# Mutating an antibody Fv against Stage V sporulation protein G

The surface this antibody covers on Stage V sporulation protein G, from Bacillota, is made mostly of β-strands, with a few loop residues alongside. Lysines and arginines are plentiful there, interspersed with hydrophobic side chains. Every structure and every effect on binding described here comes from computational prediction, and none is measured.

Target sequence: MEFKAEIKKTFTGPDKLRAVCSVILDDCFLVKNVRVVEGEKGLFVSLPSRRNVKGEWVEHCFPMTKELRAKLSAAVLEAYEAAVQNEAAAVS

Starting Fv: VH: EVQLEQSGAELMKPGASVKISCKATGYSITDHKLEWIKQRPGHSLEWIGEIDIQYDLTYYNEKVKGKVTFTADASSNTAYMQLSSLTSEDSAVYYCAREDNGLDYWGQGTTLTVSS VL: DIELTQSPATLSVTPGDSVSLSCRASQSISPFLHWYQQKSHESPRLLIKYIKILDSGIPSRFSGSGSGTDFTLSINSVETEDFGVYFCQQDLSYPNTFGGGTKLDIK

Numbering runs sequentially along each chain and follows no antibody scheme. Binder residues are marked VH or VL, and unmarked residues belong to the target. Each candidate is built on the template, the best design so far, and compared with it.

## 1. VL L92->N

The short version for VL L92->N: likely no change in predicted binding. The leucine, in CDR-L3, rests against E6 on a target strand. Asparagine is similar in size but polar, and only grazes E6, I7 and K8. Since that costs nothing evident, the leucine contact probably contributes little. The starting design remains the template.

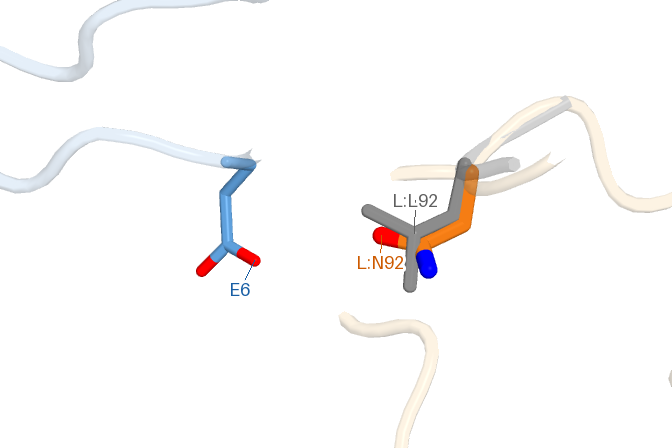
VL L92->N beside target E6, with the old side chain in gray, the new one in orange and target residues in blue. These views use one predicted model apiece and draw its polar contacts as dashes; the text goes by what most predictions agree on, which may be fewer bonds.

## 2. VL Y50->L

The modelled grip of the VL Y50->L variant on the target loosens. The CDR-L2 tyrosine lies against L30, and with leucine in its place the complex cannot be modelled with confidence. Leucine is hydrophobic too, so the ring's reach or flat shape may be what matters, though there are no reliable new contacts to check this against. Tyrosine stays.

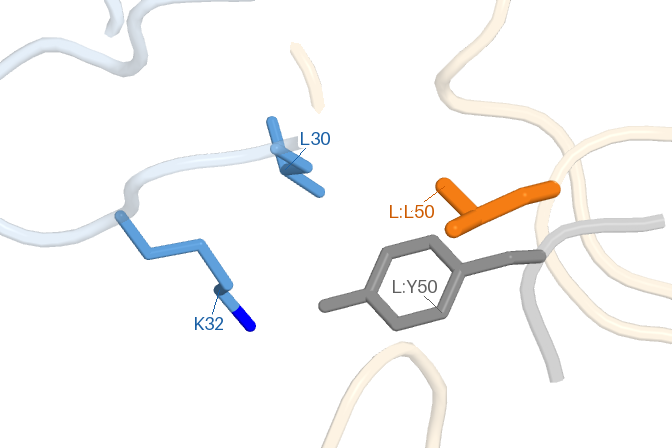
VL Y50->L with target L30 and K32.

## 3. VL S93->K

For the VL S93->K variant, predicted affinity relative to the template rises. The CDR-L3 serine sits against K8, whereas lysine donates a hydrogen bond to the backbone of I7. Elsewhere, VL F32 loses contact with E6. Adding a positive charge to this basic surface looks unpromising, but a long, flexible side chain can deliver its amine to an exposed backbone carbonyl, which plausibly explains the gain. This candidate becomes the template.

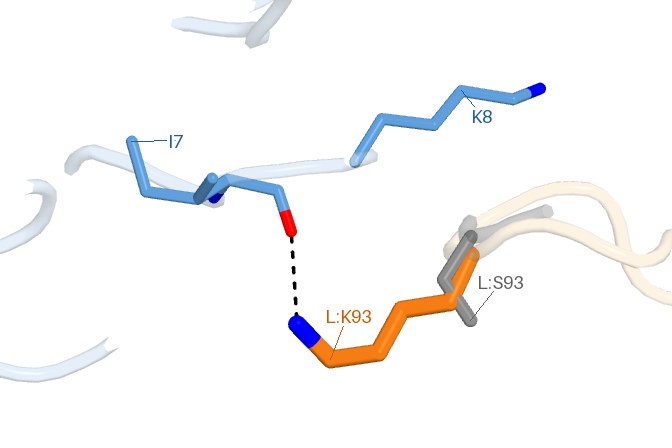
VL S93->K with target I7 and K8.

## 4. VH D31->E

The short version for VH D31->E: binding is expected to stay about the same. This CDR-H1 aspartate forms a salt bridge with R50 in the starting model, but has no consistent target contact in the current template. Glutamate carries the same charge slightly farther out and finds no steady partner either. The mutation is not kept.

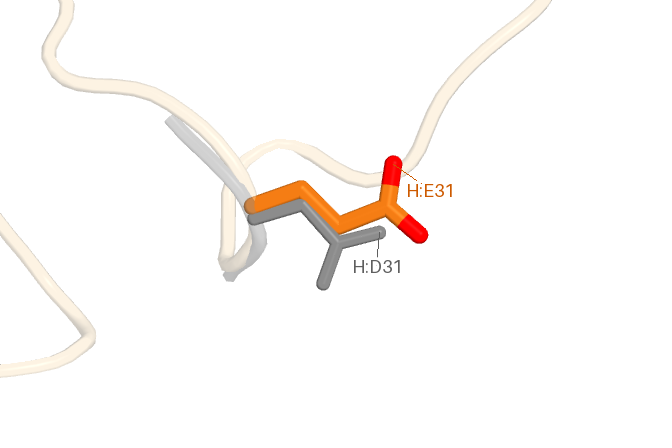
VH D31->E, with no target residue near enough to be drawn.

## 5. VH Q54->N

The computed grip of the VH Q54->N variant tightens. In the template, the CDR-H2 glutamine only brushes S49, R50 and W57. Asparagine, one methylene shorter, hydrogen-bonds to the S49 backbone and settles against R50. Its neighbours engage too: VH T30 and VH D31 gain backbone hydrogen bonds with R50, and VH Y55 meets N33. The shorter amide seems to let both loops seat more closely on this strand. The mutation joins VL K93 in the template.

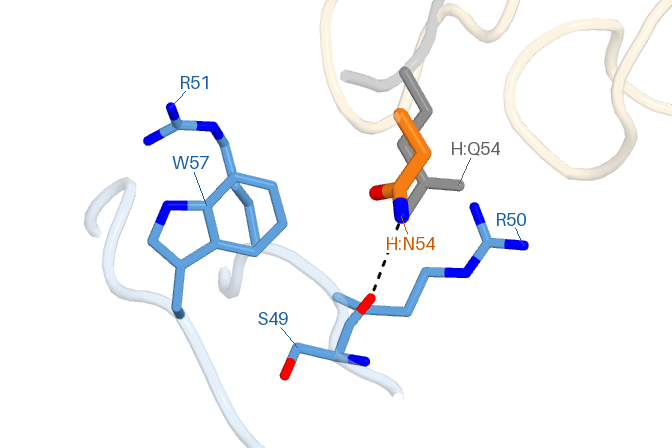
VH Q54->N with target S49, R50, R51 and W57.

## 6. VH Y55->R

For the VH Y55->R variant, predicted affinity falls. The CDR-H2 tyrosine lies across N33, R35 and W57 and hydrogen-bonds to the S49 backbone. Arginine keeps all of these except N33 and adds another hydrogen bond to S49, but brings its positive charge close to R35.

Although VH K33 gains a hydrogen bond to N33, VH D31 loses its bond to R50, VH N54 its bond to S49, and VH L57 its contact with L17. Charge repulsion and poorer seating of the loop may both contribute. The template keeps tyrosine.

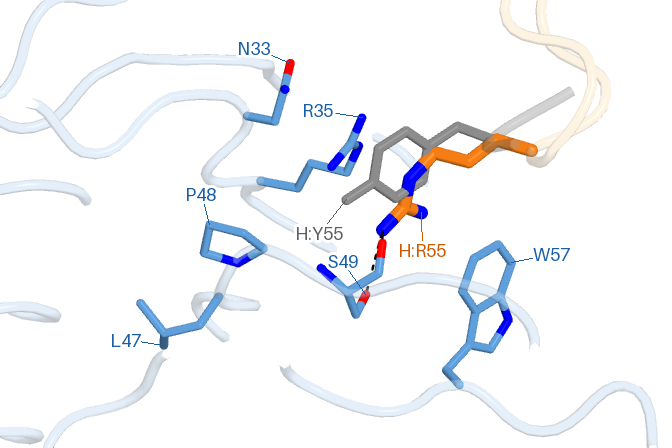
VH Y55->R with target N33, R35, L47, P48, S49 and W57.

## 7. VH E99->K

The short version for VH E99->K: much worse predicted binding. The CDR-H3 glutamate forms a salt bridge with the loop residue K32, and the lysine variant yields no trustworthy bound structure. Reversing the charge presumably turns an attraction into a repulsion, at a spot where the binder appears to need an acid. Glutamate stays.

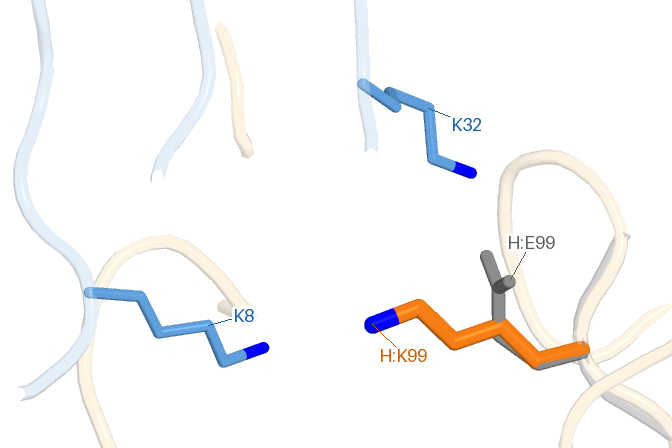
VH E99->K, laid onto the template's pose, with target K8 and K32.

## 8. VL D91->Y

The modelled grip of the VL D91->Y variant loosens. Both the aspartate and the tyrosine make a backbone hydrogen bond with K8 from CDR-L3. Elsewhere, VH K33 gains a bond to N33 while VH Y55 loses touch with it. These contacts do not explain the decline. Removing a negative charge near K8, or adding a bulky ring, could be responsible. The mutation is dropped.

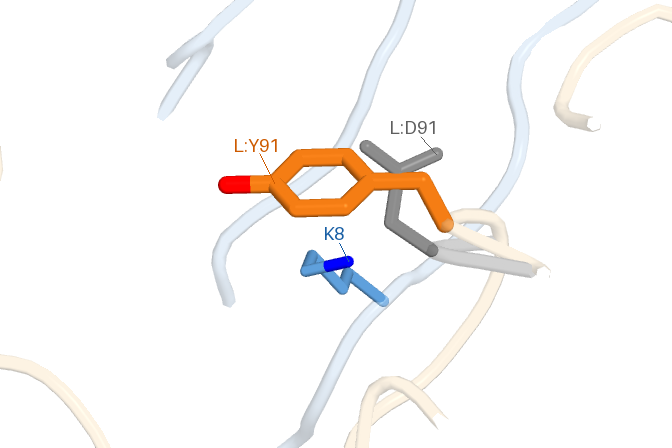
VL D91->Y with target K8.

## 9. VL L92->P

For the VL L92->P variant, computed affinity falls sharply. Leucine touches E6, but with proline no dependable binding pose emerges. Asparagine is tolerated here in candidate 1, so losing the leucine side chain is an unlikely cause. Proline restricts the backbone and lacks an amide hydrogen, and it may distort the stretch of CDR-L3 that runs along I7 and K8. The template is unchanged.

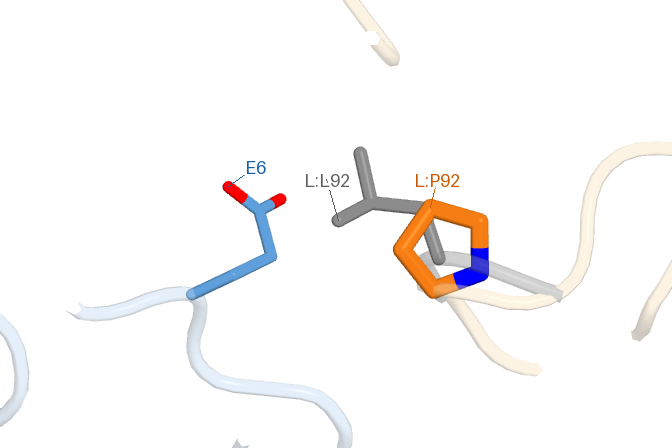
VL L92->P with target E6.

## 10. VH Y59->I

The short version for VH Y59->I: likely better binding, by prediction. The CDR-H2 tyrosine leans on K9, while isoleucine contacts F11 on the same strand. VH L57 now reaches F11 as well, though VH Y55 loses N33. Two aliphatic side chains gathered on a phenyl ring make a small hydrophobic cluster, which probably repays more than the tyrosine–lysine contact does. VH I59 enters the template.

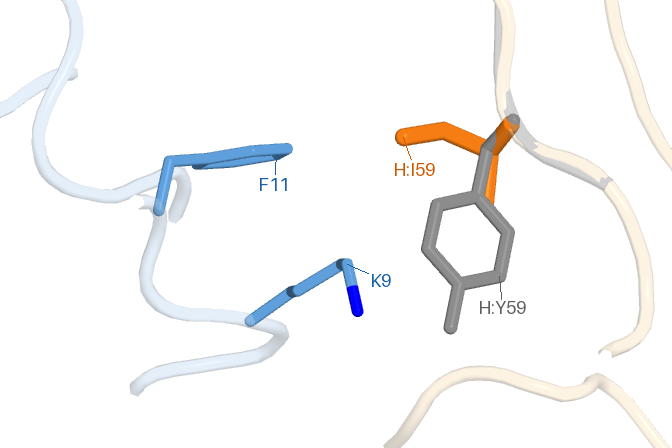
VH Y59->I with target K9 and F11.

## 11. VL Y94->F

The predicted grip of the VL Y94->F variant neither tightens nor loosens. Either ring in this CDR-L3 position lies along K8 and K9, and the phenylalanine also shows a main-chain hydrogen bond with K8. VH K33 moves clear of K8's like charge and bonds to N33, while VL N96 loses its hydrogen bond to K8. The hydroxyl appears dispensable, with the ring alone enough to cover the lysines' hydrocarbon stems. With no gain, tyrosine is retained.

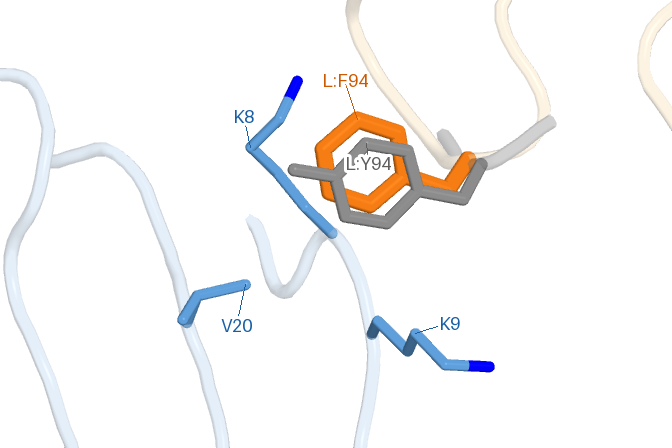
VL Y94->F with target K8, K9 and V20.

## 12. VL F32->L

For the VL F32->L variant, expected affinity falls. The CDR-L1 phenylalanine spans S22, I24 and L30, whereas leucine makes only glancing contact with L30. Around K8, VL Y94 gains a main-chain hydrogen bond, VL N96 loses its bond and VH K33 withdraws its like charge. The simplest inference is that leucine is too small to cover this largely hydrophobic patch. Phenylalanine stays.

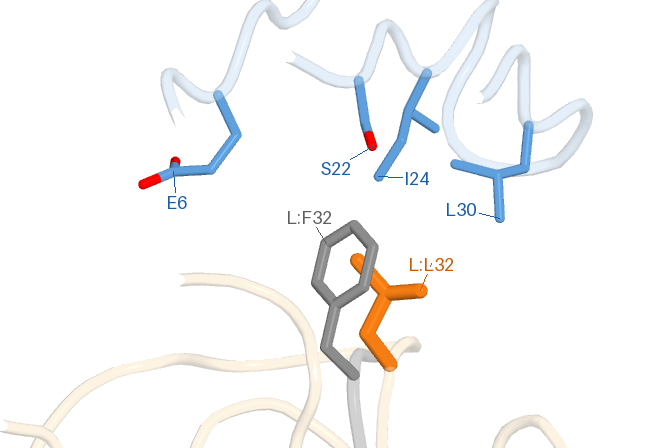
VL F32->L with target E6, S22, I24 and L30.

## 13. VH T30->D + VL Y94->F

The short version for VH T30->D + VL Y94->F: no real change in modelled binding. The CDR-H1 threonine has a backbone hydrogen bond with R50. Aspartate might be expected to pair with that arginine, but hardly reaches it. VL F94 reproduces the contacts of candidate 11, including the shifts at VH K33 and VL N96. As that mutation is neutral alone, the aspartate seems to make little difference either. Neither is carried forward.

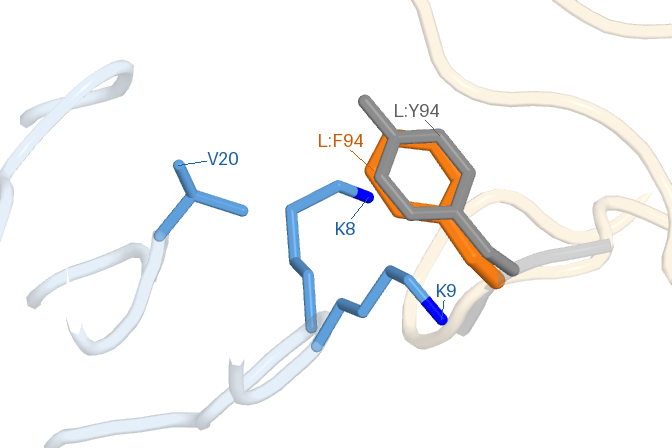
VL Y94->F, one of the two mutations, with target K8, K9 and V20.

## 14. VH Y55->I + VL L92->K

The computed grip of the VH Y55->I + VL L92->K variant loosens. Isoleucine keeps the tyrosine's contact with W57 but gives up R35 and the hydrogen bond to the S49 backbone. VH N54 also loses S49, and VH L57 loses F11. On the other chain, lysine turns the leucine's contact with E6 into a salt bridge, and VL K93 comes to rest against K8.

The losses around CDR-H2 may outweigh the new ion pair, but neither mutation is tested alone, so their effects cannot be separated. Both are dropped.

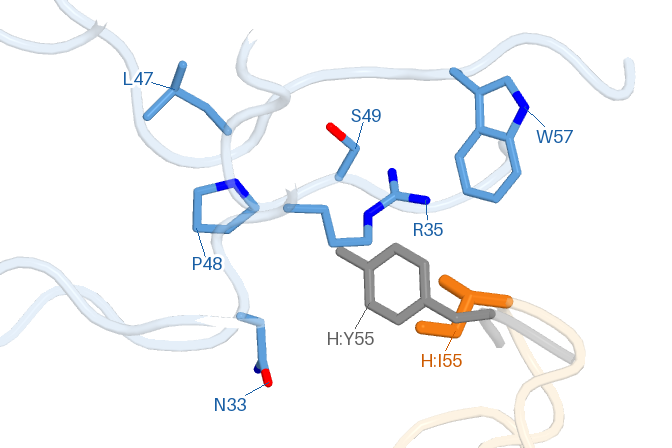
VH Y55->I, one of the two mutations, with target N33, R35, L47, P48, S49 and W57.

## 15. VH Y55->L

For the VH Y55->L variant, predicted affinity drops steeply. Leucine still touches R35 and W57, but the tyrosine's hydrogen bond to the S49 backbone disappears, as does the one from VH N54. Hydrophobic contact alone appears insufficient. Arginine bonds to S49 and also fares poorly, so the site probably favors tyrosine's combination of an uncharged ring and a hydrogen-bonding tip. Every replacement tried here comes with the loss of the VH N54 bond, suggesting that tyrosine helps position its neighbour. The template stands.

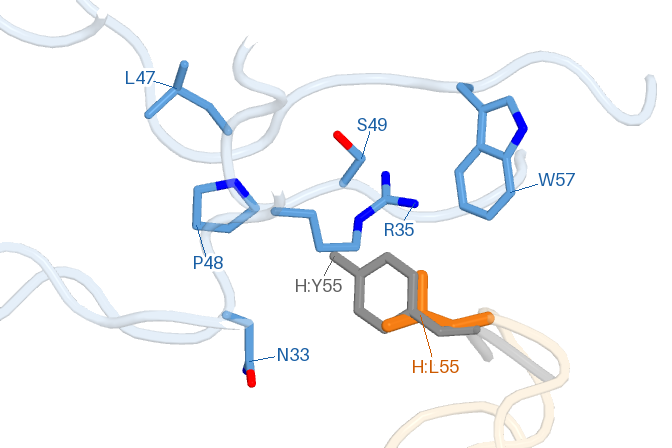
VH Y55->L with target N33, R35, L47, P48, S49 and W57.

## 16. VL P31->I + VL L92->N

The short version for VL P31->I + VL L92->N: likely stronger binding in the model. The CDR-L1 proline contacts I24, and isoleucine extends that coverage to L30. As in candidate 1, asparagine exchanges the leucine's E6 contact for light touches on E6, I7 and K8. New contacts also form between VL S30 and E6, VL K93 and K8, and VH Y55 and N33.

Fuller coverage of the hydrophobic patch is a plausible explanation, given that asparagine alone is neutral. That comparison uses an earlier template, however, and isoleucine is never tested alone, so the gain belongs to the pair. Both mutations are kept.

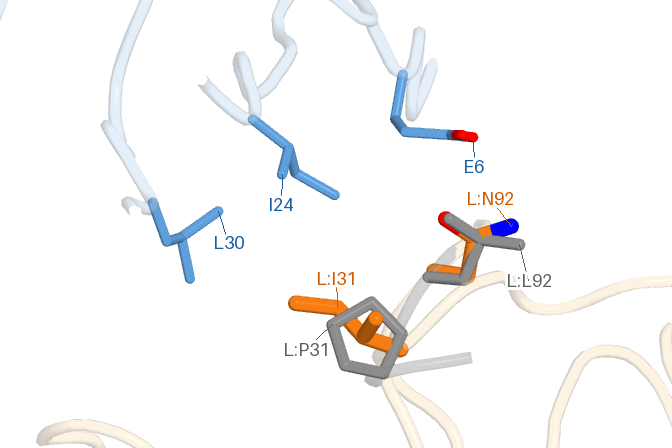
VL P31->I + VL L92->N with target E6, I24 and L30.

## The resulting design

Candidate 16 is the best design overall, carrying VH Q54->N + VH Y59->I + VL P31->I + VL L92->N + VL S93->K. It is predicted to bind far better than the starting Fv, and its interface is modelled with confidence.

Final Fv: VH: EVQLEQSGAELMKPGASVKISCKATGYSITDHKLEWIKQRPGHSLEWIGEIDINYDLTIYNEKVKGKVTFTADASSNTAYMQLSSLTSEDSAVYYCAREDNGLDYWGQGTTLTVSS VL: DIELTQSPATLSVTPGDSVSLSCRASQSISIFLHWYQQKSHESPRLLIKYIKILDSGIPSRFSGSGSGTDFTLSINSVETEDFGVYFCQQDNKYPNTFGGGTKLDIK

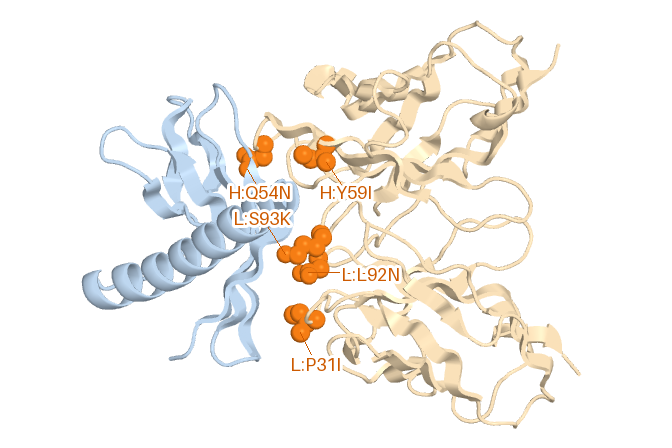
The whole final complex, with the target in pale blue, the binder in pale orange and the side chains that differ from the start as orange spheres.

## What this target wants from a binder

On the VH side, the predictions favor an acid at VH 99 facing K32, and tyrosine at VH 55 to cover R35 and W57 while bonding to the S49 backbone. Beside it, the short amide of asparagine suits VH 54, and isoleucine at VH 59 suits the ring of F11.

On the VL side, they favor broad hydrophobic coverage of I24 and L30, with aromatic rings at VL 32 and VL 50. Isoleucine at VL 31 is favored in combination with asparagine at VL 92. Along the strand from E6 to K9, the preferred residues are aspartate at VL 91, lysine at VL 93 reaching the I7 backbone, and either tyrosine or phenylalanine at VL 94.

The predictions argue against positive charges facing K32 or R35, leucine in place of the rings at VH 55, VL 32 and VL 50, tyrosine at VL 91 and proline at VL 92. The acidic substitutions tried at VH 30 and VH 31 bring no predicted gain. Although the surface is basic, a charge appears to help only where it can reach a specific partner.